Designing a minibinder against the basic surface of RecX

A protein surface crowded with arginine and lysine poses an awkward chemical problem. These side chains attract carboxylates, but they are long, mobile and well solvated, so a salt bridge may barely repay the cost of displacing water. A binder must place its charges well while also covering whatever nonpolar surface lies between them. The target here was such a protein, the regulatory protein RecX from candidate division NC10, possibly a single domain of it. Every structure and binding outcome below came from a computer model, and none was measured in an experiment.

Target sequence: MEQQPQRLRPQGSRDRDLVGSTLDRRTEGRLSRTKASLKAKPPDAAYRVGVRLLTVRDRTRAELARLLAVRGFDRADSQVALDRLQEQGYLDDRRFATTWARSRLRTKPMGSYRLGKELEVKGVEEQLVREVLGDLYEEGEEPAARRAMAGKLSVLGRLPASARTLRVARFLQRRGFSSEMIWRLLHEEQQG

Starting minibinder: MLTEEDKEFVDEYDENGGEEEYLDNKDDYIDEIDDDDDAEEALKKLKEMEEEYQEYMDIYEKAQ

Co-folded model of the target and the binder:
């Protein structure tokens, strides 16, 4: 029922821990227990939280650092945890950028400009973004652009050719394809 | 310091896909807008999506 569980609490001191470090308040009134009040968390707590967050999905170092900060870990503990995760290979920005971007492009075709912006939002460093995009678009944007255009055309109803062209052009521009690519594909569509 | 509500918001937002989901939802909405749709209503919806994302990002700034 609604009233038990949340309240719910098994007894025991665990419920008090949920009160936002309430247990730490007691050290203020006692002898020199500042070490206890300052060290409520185990030495490897940030590392273990990081492992858990990585089981949800792969992440960049920058994203994981932000999530650890929200969880209340200080910078020093977070950096130690992140270094350990990186040394173990559980955190690897190049792997993230390569695998995430490849999968992203497969499921949502877009141009290199937009995919680069999305990688930057994920916290991938600019130089690594350039390297990953260079590999992904080695043969150009055309395969992704054709897939994006075909998908958009399949959902457009019957329209005059000029209206279809305009809507497809705007859509491809939002997907980050270059103007040269867009113009070329639209010219081919009109002739075919 | 962050409140418990702030932490819950970030956790839920992140578990729902975080930044990637925001970008996808915005893109999907823009792709569905018809020329006949009310432009003012569309702009309001887009602004609401952006404000929620900005709240997510602002919480990170407070955590630093």
């Amino acid at each position: 029922m609604e009233q038990q569980p949340q309240r719910l609490r098994p007894q025991g001191s665990r419920d008090r821990d949920l009160v936002g470090s309430t247990l730490d308040r007691r050290t203020e009134g006692r002898l020199s227990r500042t070490k206890a009040s300052l060290k409520a968390k185990p030495p490897d707590a940030a590392y273990r939280v990081g492992v858990r967050l990585l089981t949800v999905r792969d992440r960049t170092r920058a994203e994981l650092a932000r999530l650890l900060a929200v969880r209340g870990f200080d910078r020093a503990d977070s950096q130690v945890a992140l270094d350990r995760l990186q040394e173990q290979g559980y955190l690897d920005d190049r792997r993230f950028a390569t695998t995430w971007a490849r999968s992203r492009l497969r499921t949502k075709p877009m141009g290199s400009y937009r995919l680069g912006k999305e990688l930057e939002v994920k916290g991938v460093e600019e130089q690594l973004v350039r390297e990953v995009l260079g590999d992904l678009y080695e043969e150009g944007e055309e395969p992704a652009a054709r897939r994006a255009m075909a998908g958009k055309l399949s959902v457009l109803g019957r329209l005059p050719a000029s209206a279809r062209t305009l809507r497809v052009a705007r859509f491809l521009q939002r997907r980050g394809f270059s103007s040269e690519m867009i113009w070329r594909l639209l010219h081919e569509e009109q002739q075919g | 310091m962050l409140t418990e509500e702030d932490k819950e918001f970030v956790d839920e937002y992140d578990e729902n896909g975080g930044e990637e989901e925001y970008l996808d939802n915005k893109d999907d909405y823009i792709d569905e807008i018809d020329d006949d749709d009310d432009a003012e209503e569309a702009l309001k919806k887009l602004k609401e999506m952006e404000e929620e994302y900005q709240e997510y990002m602002d919480i990170y700034e407070k955590a630093q």

The binder had three helices. In the starting model, D11 and D14 of the first paired with the target's R71, R57 and R59. The acidic second helix ran along a series of basic target residues from R66 to R175, and the end of the third rested on R66, L67, A69 and V70. Each candidate was made from the working design, the best found up to that point, and compared with it. All replacements were in the binder.

The first candidate combined L to Q at position 23 with Y to F at position 53, and it came out behind in the prediction. L23, in the second helix, had rested against the target's E118, while Y53, in the third, had only grazed V121. Glutamine made one site more polar and phenylalanine removed a hydroxyl from the other. The model could not place the candidate reliably, so neither change could be singled out.

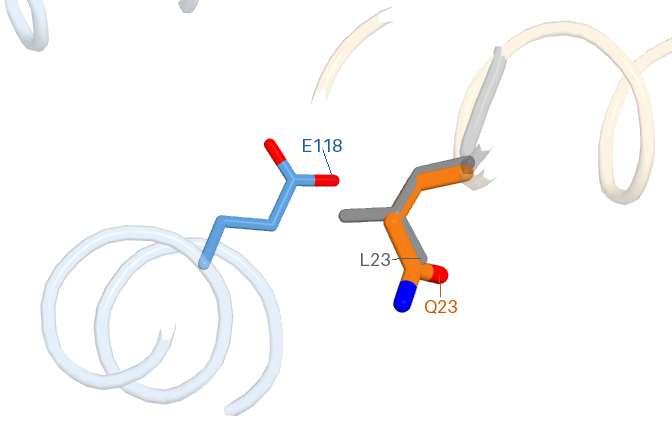
L to Q at position 23 beside the target's E118, with the old side chain in gray, the new one in orange and target residues in blue, as in all the close-ups. In every panel, a dashed line is a polar contact in that particular model; only those that persist from model to model count as bonds in the text.

With D to V at position 27 and D to W at position 31, the binder was less likely to bind, by the model. D27 had formed salt bridges with the target's K108 and R114. D31 had paired with R174 and R175, lain against F171 and made a backbone hydrogen bond to K152. No dependable complex emerged, plausibly because uncharged, hydrophobic side chains could not compensate that cluster of positive charge.

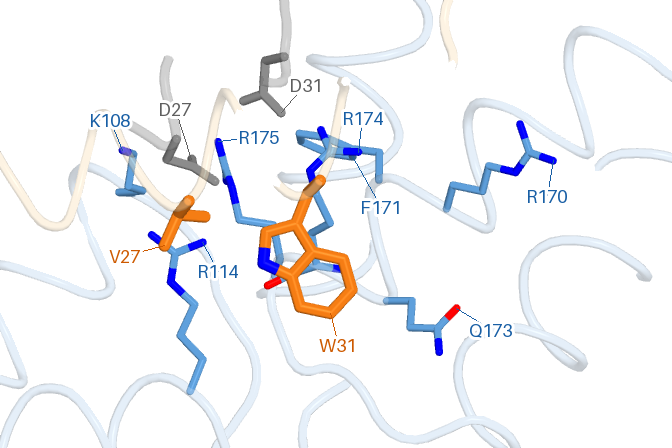
D to V at position 27 and D to W at position 31, among the target's K108, R114, F171, R174 and R175.

Replacing D with E at position 31 and D with G at position 35 lowered the predicted affinity. Glutamate kept the charge facing the target's R174 and R175 but lengthened its reach by a methylene. Glycine removed the carboxylate that had paired with R167, and it also tends to destabilize helices. Either could have mattered, and the binding arrangement was too uncertain to tell.

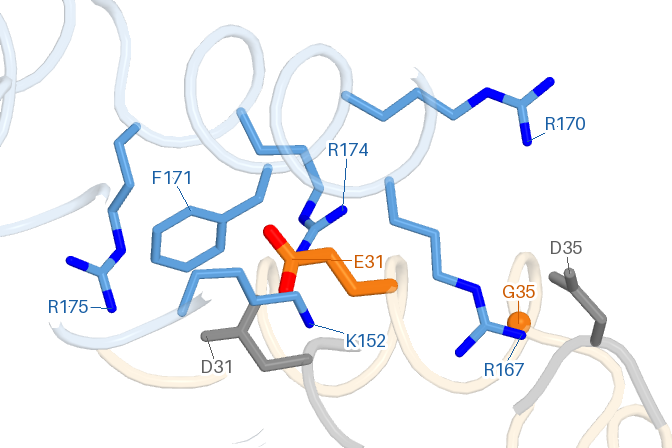
D to E at position 31 and D to G at position 35, near the target's K152, R167, F171, R174 and R175.

Next came L to P at position 23 and D to E at position 24, which fell behind in the prediction. D24 had bridged the target's R104 and K108, and glutamate preserved the charge needed for that. Proline, which lacks a backbone amide hydrogen, may have distorted the helix carrying most of the acidic contacts. The model offered no trustworthy complex in which to check this.

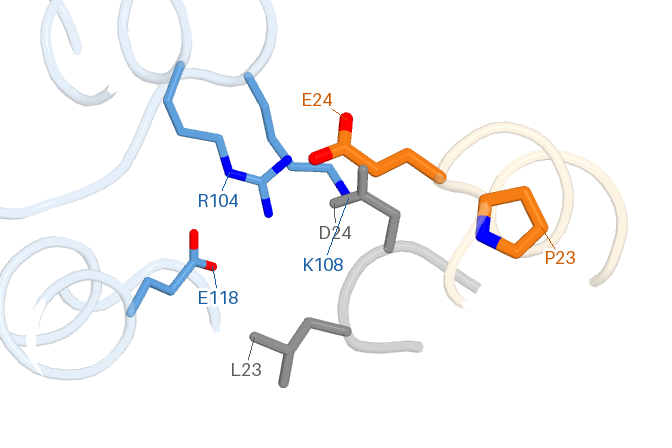
L to P at position 23 and D to E at position 24, with the target's R104, K108 and E118.

L to E at position 23, together with I to E at position 30, made binding less likely by the model. L23 had touched the target's E118, and I30 had leaned on R174. The candidate traded these nonpolar side chains for acids, one near a like charge and one near an opposite charge. Its placement was unresolved, and the old contacts did not establish a cause.

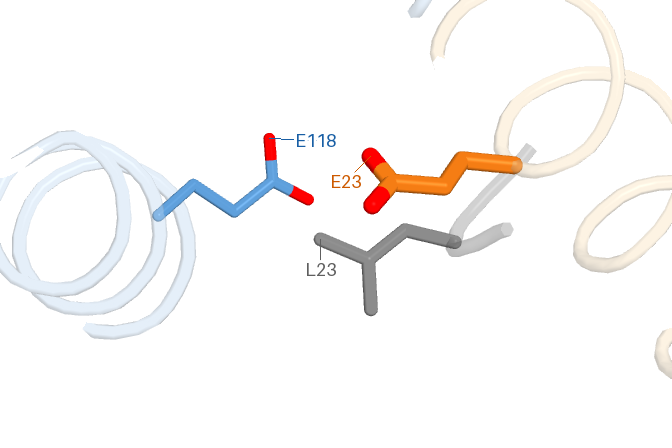
L to E at position 23 and the target's E118.

For E to F at position 20 with D to W at position 27, predicted affinity was again lower. E20 had lain against and hydrogen bonded to the target's W100, and it had paired with R104 and K122. Aromatic rings can stack on cations, but they cannot supply the charge that E20 and D27 had offered. That loss may explain why the model found no convincing fit.

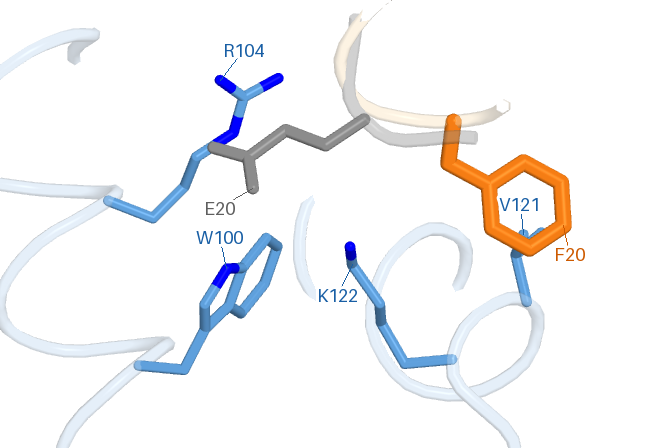
E to F at position 20, among the target's W100, R104, V121 and K122.

A candidate with V to L at position 10 and L to E at position 23 came out about level in the prediction. In the first helix, leucine kept valine's hydrophobic contact with the target's V70. The binder shifted, and E23 brushed R104 and K108 where L23 had touched E118. D34 gained a salt bridge to R174 and D35 one to K152, while D27 lost its pairing with K108 and D14 left L67. Gains and losses seemed to cancel, so an acid at position 23 was tolerable in this combination. The starting sequence remained the working design.

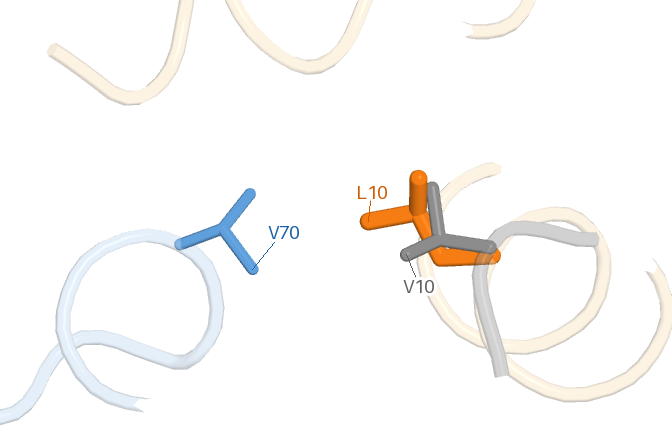
V to L at position 10, next to the target's V70.

On its own, D to A at position 27 left the binder less likely to bind, by the model. Alanine is small and favors helices, so crowding or a broken helix was an unlikely cause. It did remove the carboxylate that had engaged the target's K108 and R114, and the model could no longer settle on a complex. Alongside the valine and tryptophan tried there, this suggested that the position needed its negative charge.

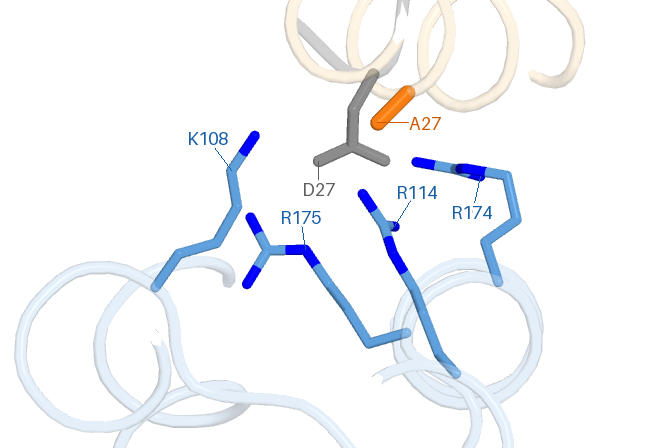
D to A at position 27, with the target's K108, R114, R174 and R175.

D to Q at position 24 and D to K at position 31 together reduced the predicted affinity. Glutamine could still hydrogen bond, but could not form salt bridges with the target's R104 and K108. Lysine put a positive charge where aspartate had met R174 and R175. Lost attraction and added repulsion were both plausible causes, though no reliable structure was available to confirm them.

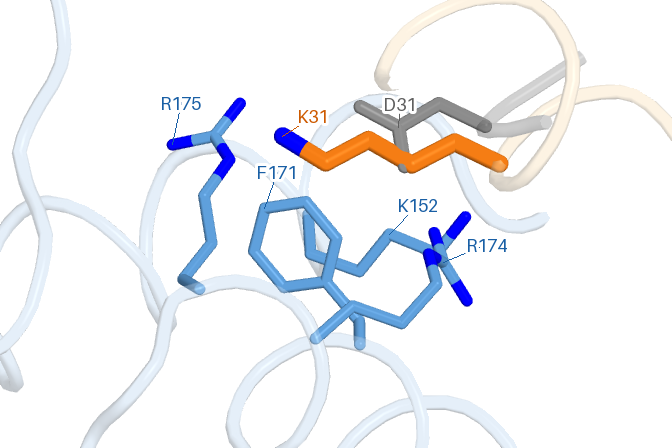
D to K at position 31, among the target's K152, F171, R174 and R175.

The pairing of V to Y at position 10 with Y to V at position 53 trailed the working design in the prediction. Tyrosine may have been too bulky against the target's V70, where valine and leucine had both fitted. Removing the ring at position 53, which scarcely reached the target, might instead have disturbed the binder's own fold. The candidate's position on the target was left in doubt.

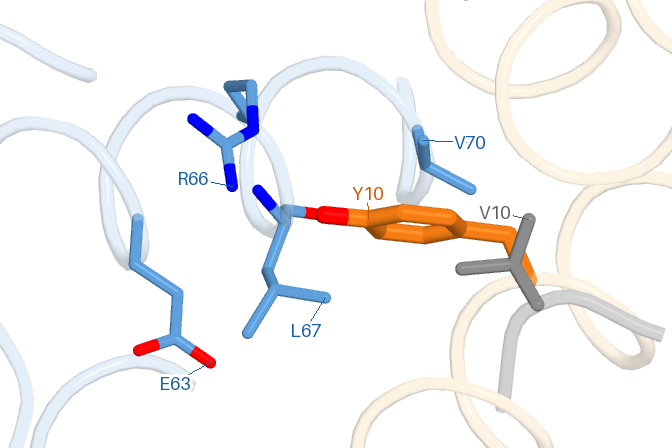
V to Y at position 10, near the target's E63, R66, L67 and V70.

The single replacement I to Y at position 30 raised the predicted affinity. Like isoleucine, tyrosine lay against the target's R174, and its ring may have offered arginine a better face for a cation–π interaction. The binder also moved: E20 gained a salt bridge to R57 as D14 lost one, and E19 left V121 and approached the like charge of E63. The benefit was therefore not necessarily local. This candidate became the working design.

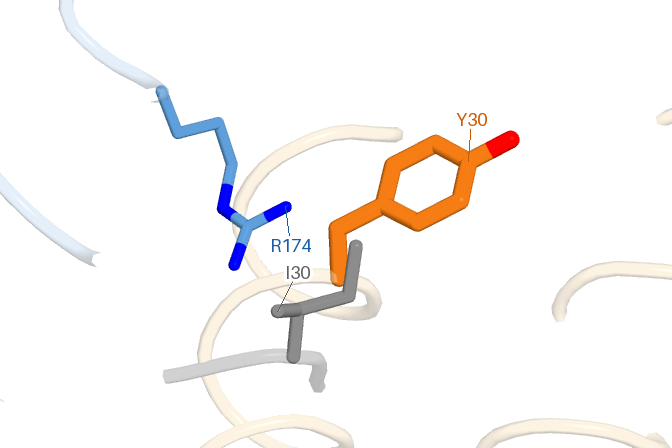
I to Y at position 30, beside the target's R174.

After E to S at position 21 and N to D at position 25, the candidate came out behind in the prediction. Neither second-helix position touched the target consistently, before or after. The binder nevertheless shifted, returning R57 from E20 to D14 and moving L23 from V121 to E118. These contacts did not explain the result, although serine and aspartate are both fairly poor helix formers.

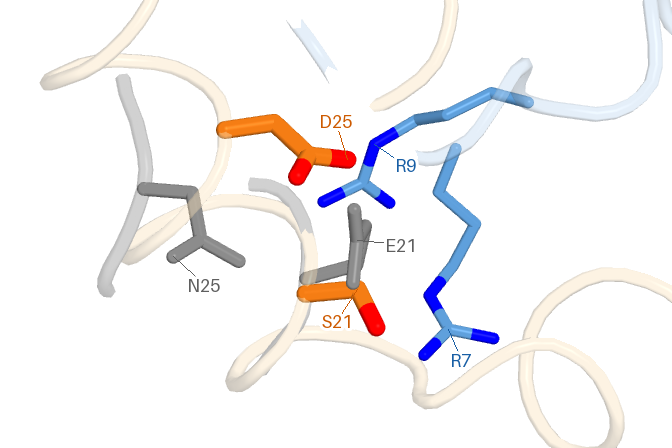
E to S at position 21 and N to D at position 25, with the target's R7 and R9.

Binding was less likely, by the model, with D to Q at position 14 and E to W at position 19. Q14 touched the target's L67, but made only a hydrogen bond to R71 where D14 had formed a salt bridge. W19 lay across E63 and R66, ending the repulsion between E19 and E63 but also the salt bridge to R66. The added nonpolar contact apparently did not make up for the lost charge pairs.

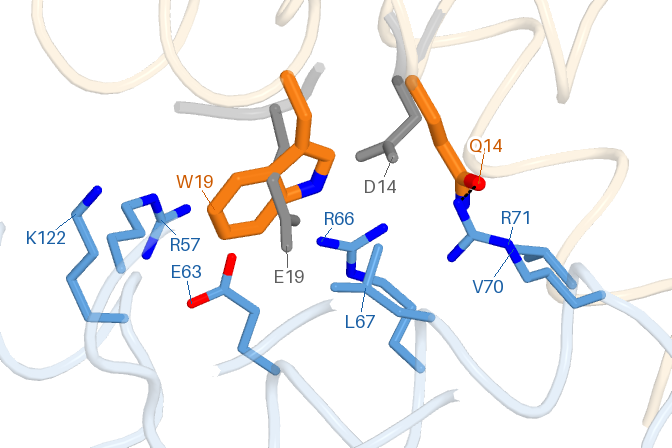
D to Q at position 14 and E to W at position 19, near the target's E63, R66, L67 and R71.

G to Q at position 17 plus Y to R at position 30 put the candidate far behind in the prediction. G17 had no lasting target contact, but it sat in the loop between the first two helices, where glycine can adopt backbone angles that glutamine disfavors. Arginine brought a positive charge to the site facing the target's R174. A strained turn or charge repulsion could each explain why no credible complex formed in the model.

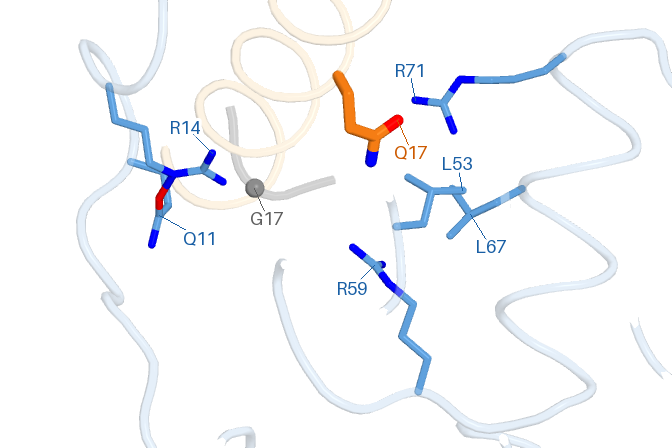
G to Q at position 17, with the target's L53, R59, L67 and R71.

With E to L at position 15 and Y to E at position 30, predicted affinity was higher. In the first helix, E15 had made no steady target contact, whereas L15 lightly touched V56 and R57. E30 stayed against R174, with a complementary charge but no salt bridge. As the binder shifted, D14 regained L67 and its salt bridge and backbone hydrogen bond to R57, while E19 lost its pairing with R66. E30 had fared poorly in the prediction alongside E23, so its value may have depended on context, or L15 may have supplied the gain. Both replacements entered the working design.

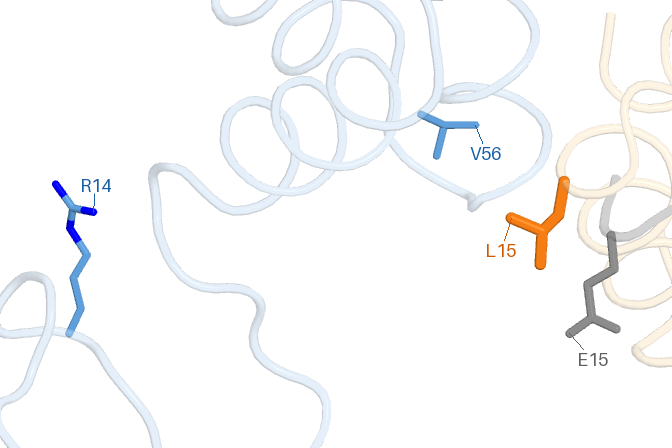
E to L at position 15, near the target's R14 and V56.

E to Q at position 30 and D to N at position 31 made the binder far less likely to bind, by the model. The amides preserved shape while removing charge. Q30 still touched the target's R174, and N31 touched F171 and R174, but the salt bridge from position 31 was gone. E19 and E20 also lost their pairings with K122 as the binder moved. Since uncharged residues had been acceptable at position 30, D31 was the likelier source of the loss, though it was never replaced alone.

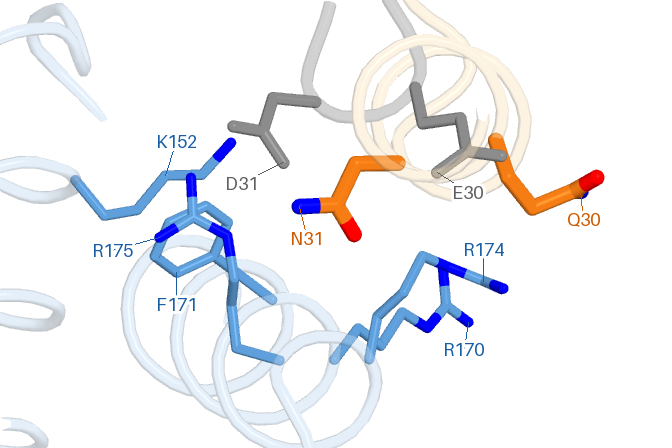
E to Q at position 30 and D to N at position 31, among the target's K152, F171, R174 and R175.

The candidate carrying E to K at position 51 and Y to L at position 60 came out ahead in the prediction. Both sites were in the third helix, and position 51 had no persistent target contact in either form. Y60 had spread over the target's R66, L67 and V70, while L60 touched only R66. In the shifted complex, the binder's K7 reached V70, E19 lay against K122 and Q64 met R66. The smaller side chain may have let the helices settle differently, or K51 may have eased repulsion within this very acidic binder. Both were kept.

That candidate was the best overall and stood far ahead of the start in the prediction, with a confidently modelled interface. It differed from the starting sequence by L15, E30, K51 and L60.

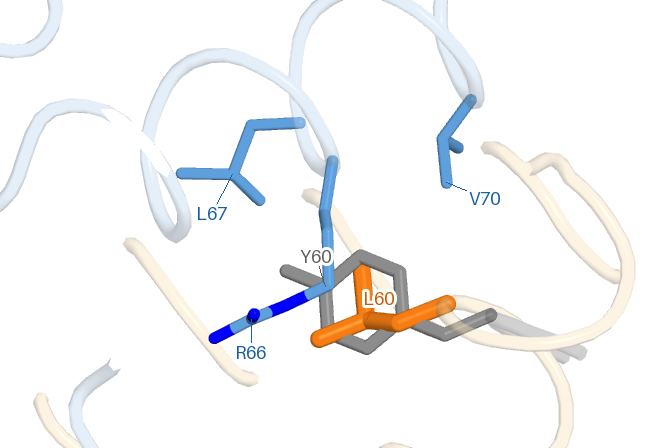
Y to L at position 60, beside the target's R66, L67 and V70.

Final minibinder: MLTEEDKEFVDEYDLNGGEEEYLDNKDDYEDEIDDDDDAEEALKKLKEMEKEYQEYMDILEKAQ

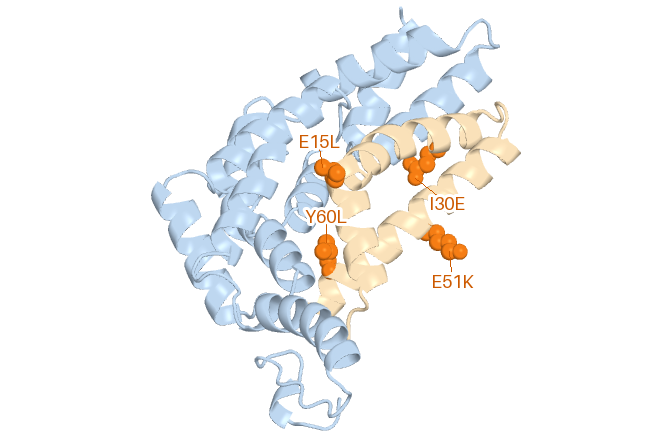
The final complex, with the target in pale blue, the binder in pale orange and the side chains that differ from the start as orange spheres.

Against this target, the predictions favored a row of acids along the binder's second helix. The clearest case was D27, paired with the target's R114, followed by D31 against F171 and R174. In the final model, E19 and E20 met K122, D24 met R104, D34 met R174, and D35 met K152 and R167. On the first helix, D11 paired with R71 and D14 with R57 and R59.

The favored nonpolar contacts were modest in size: valine or leucine at position 10 against the target's V70, L23 against W100, L60 against R66 and A63 against A69 and V70. Position 30, facing R174, accepted tyrosine or, in the right company, glutamate. The predictions argued against neutralizing the paired acids, exchanging them for aromatic rings or putting positive charge opposite R174. Proline or glycine within the second helix and loss of the loop glycine at position 17 also looked unfavorable, although, like most replacements here, these were tested only in pairs.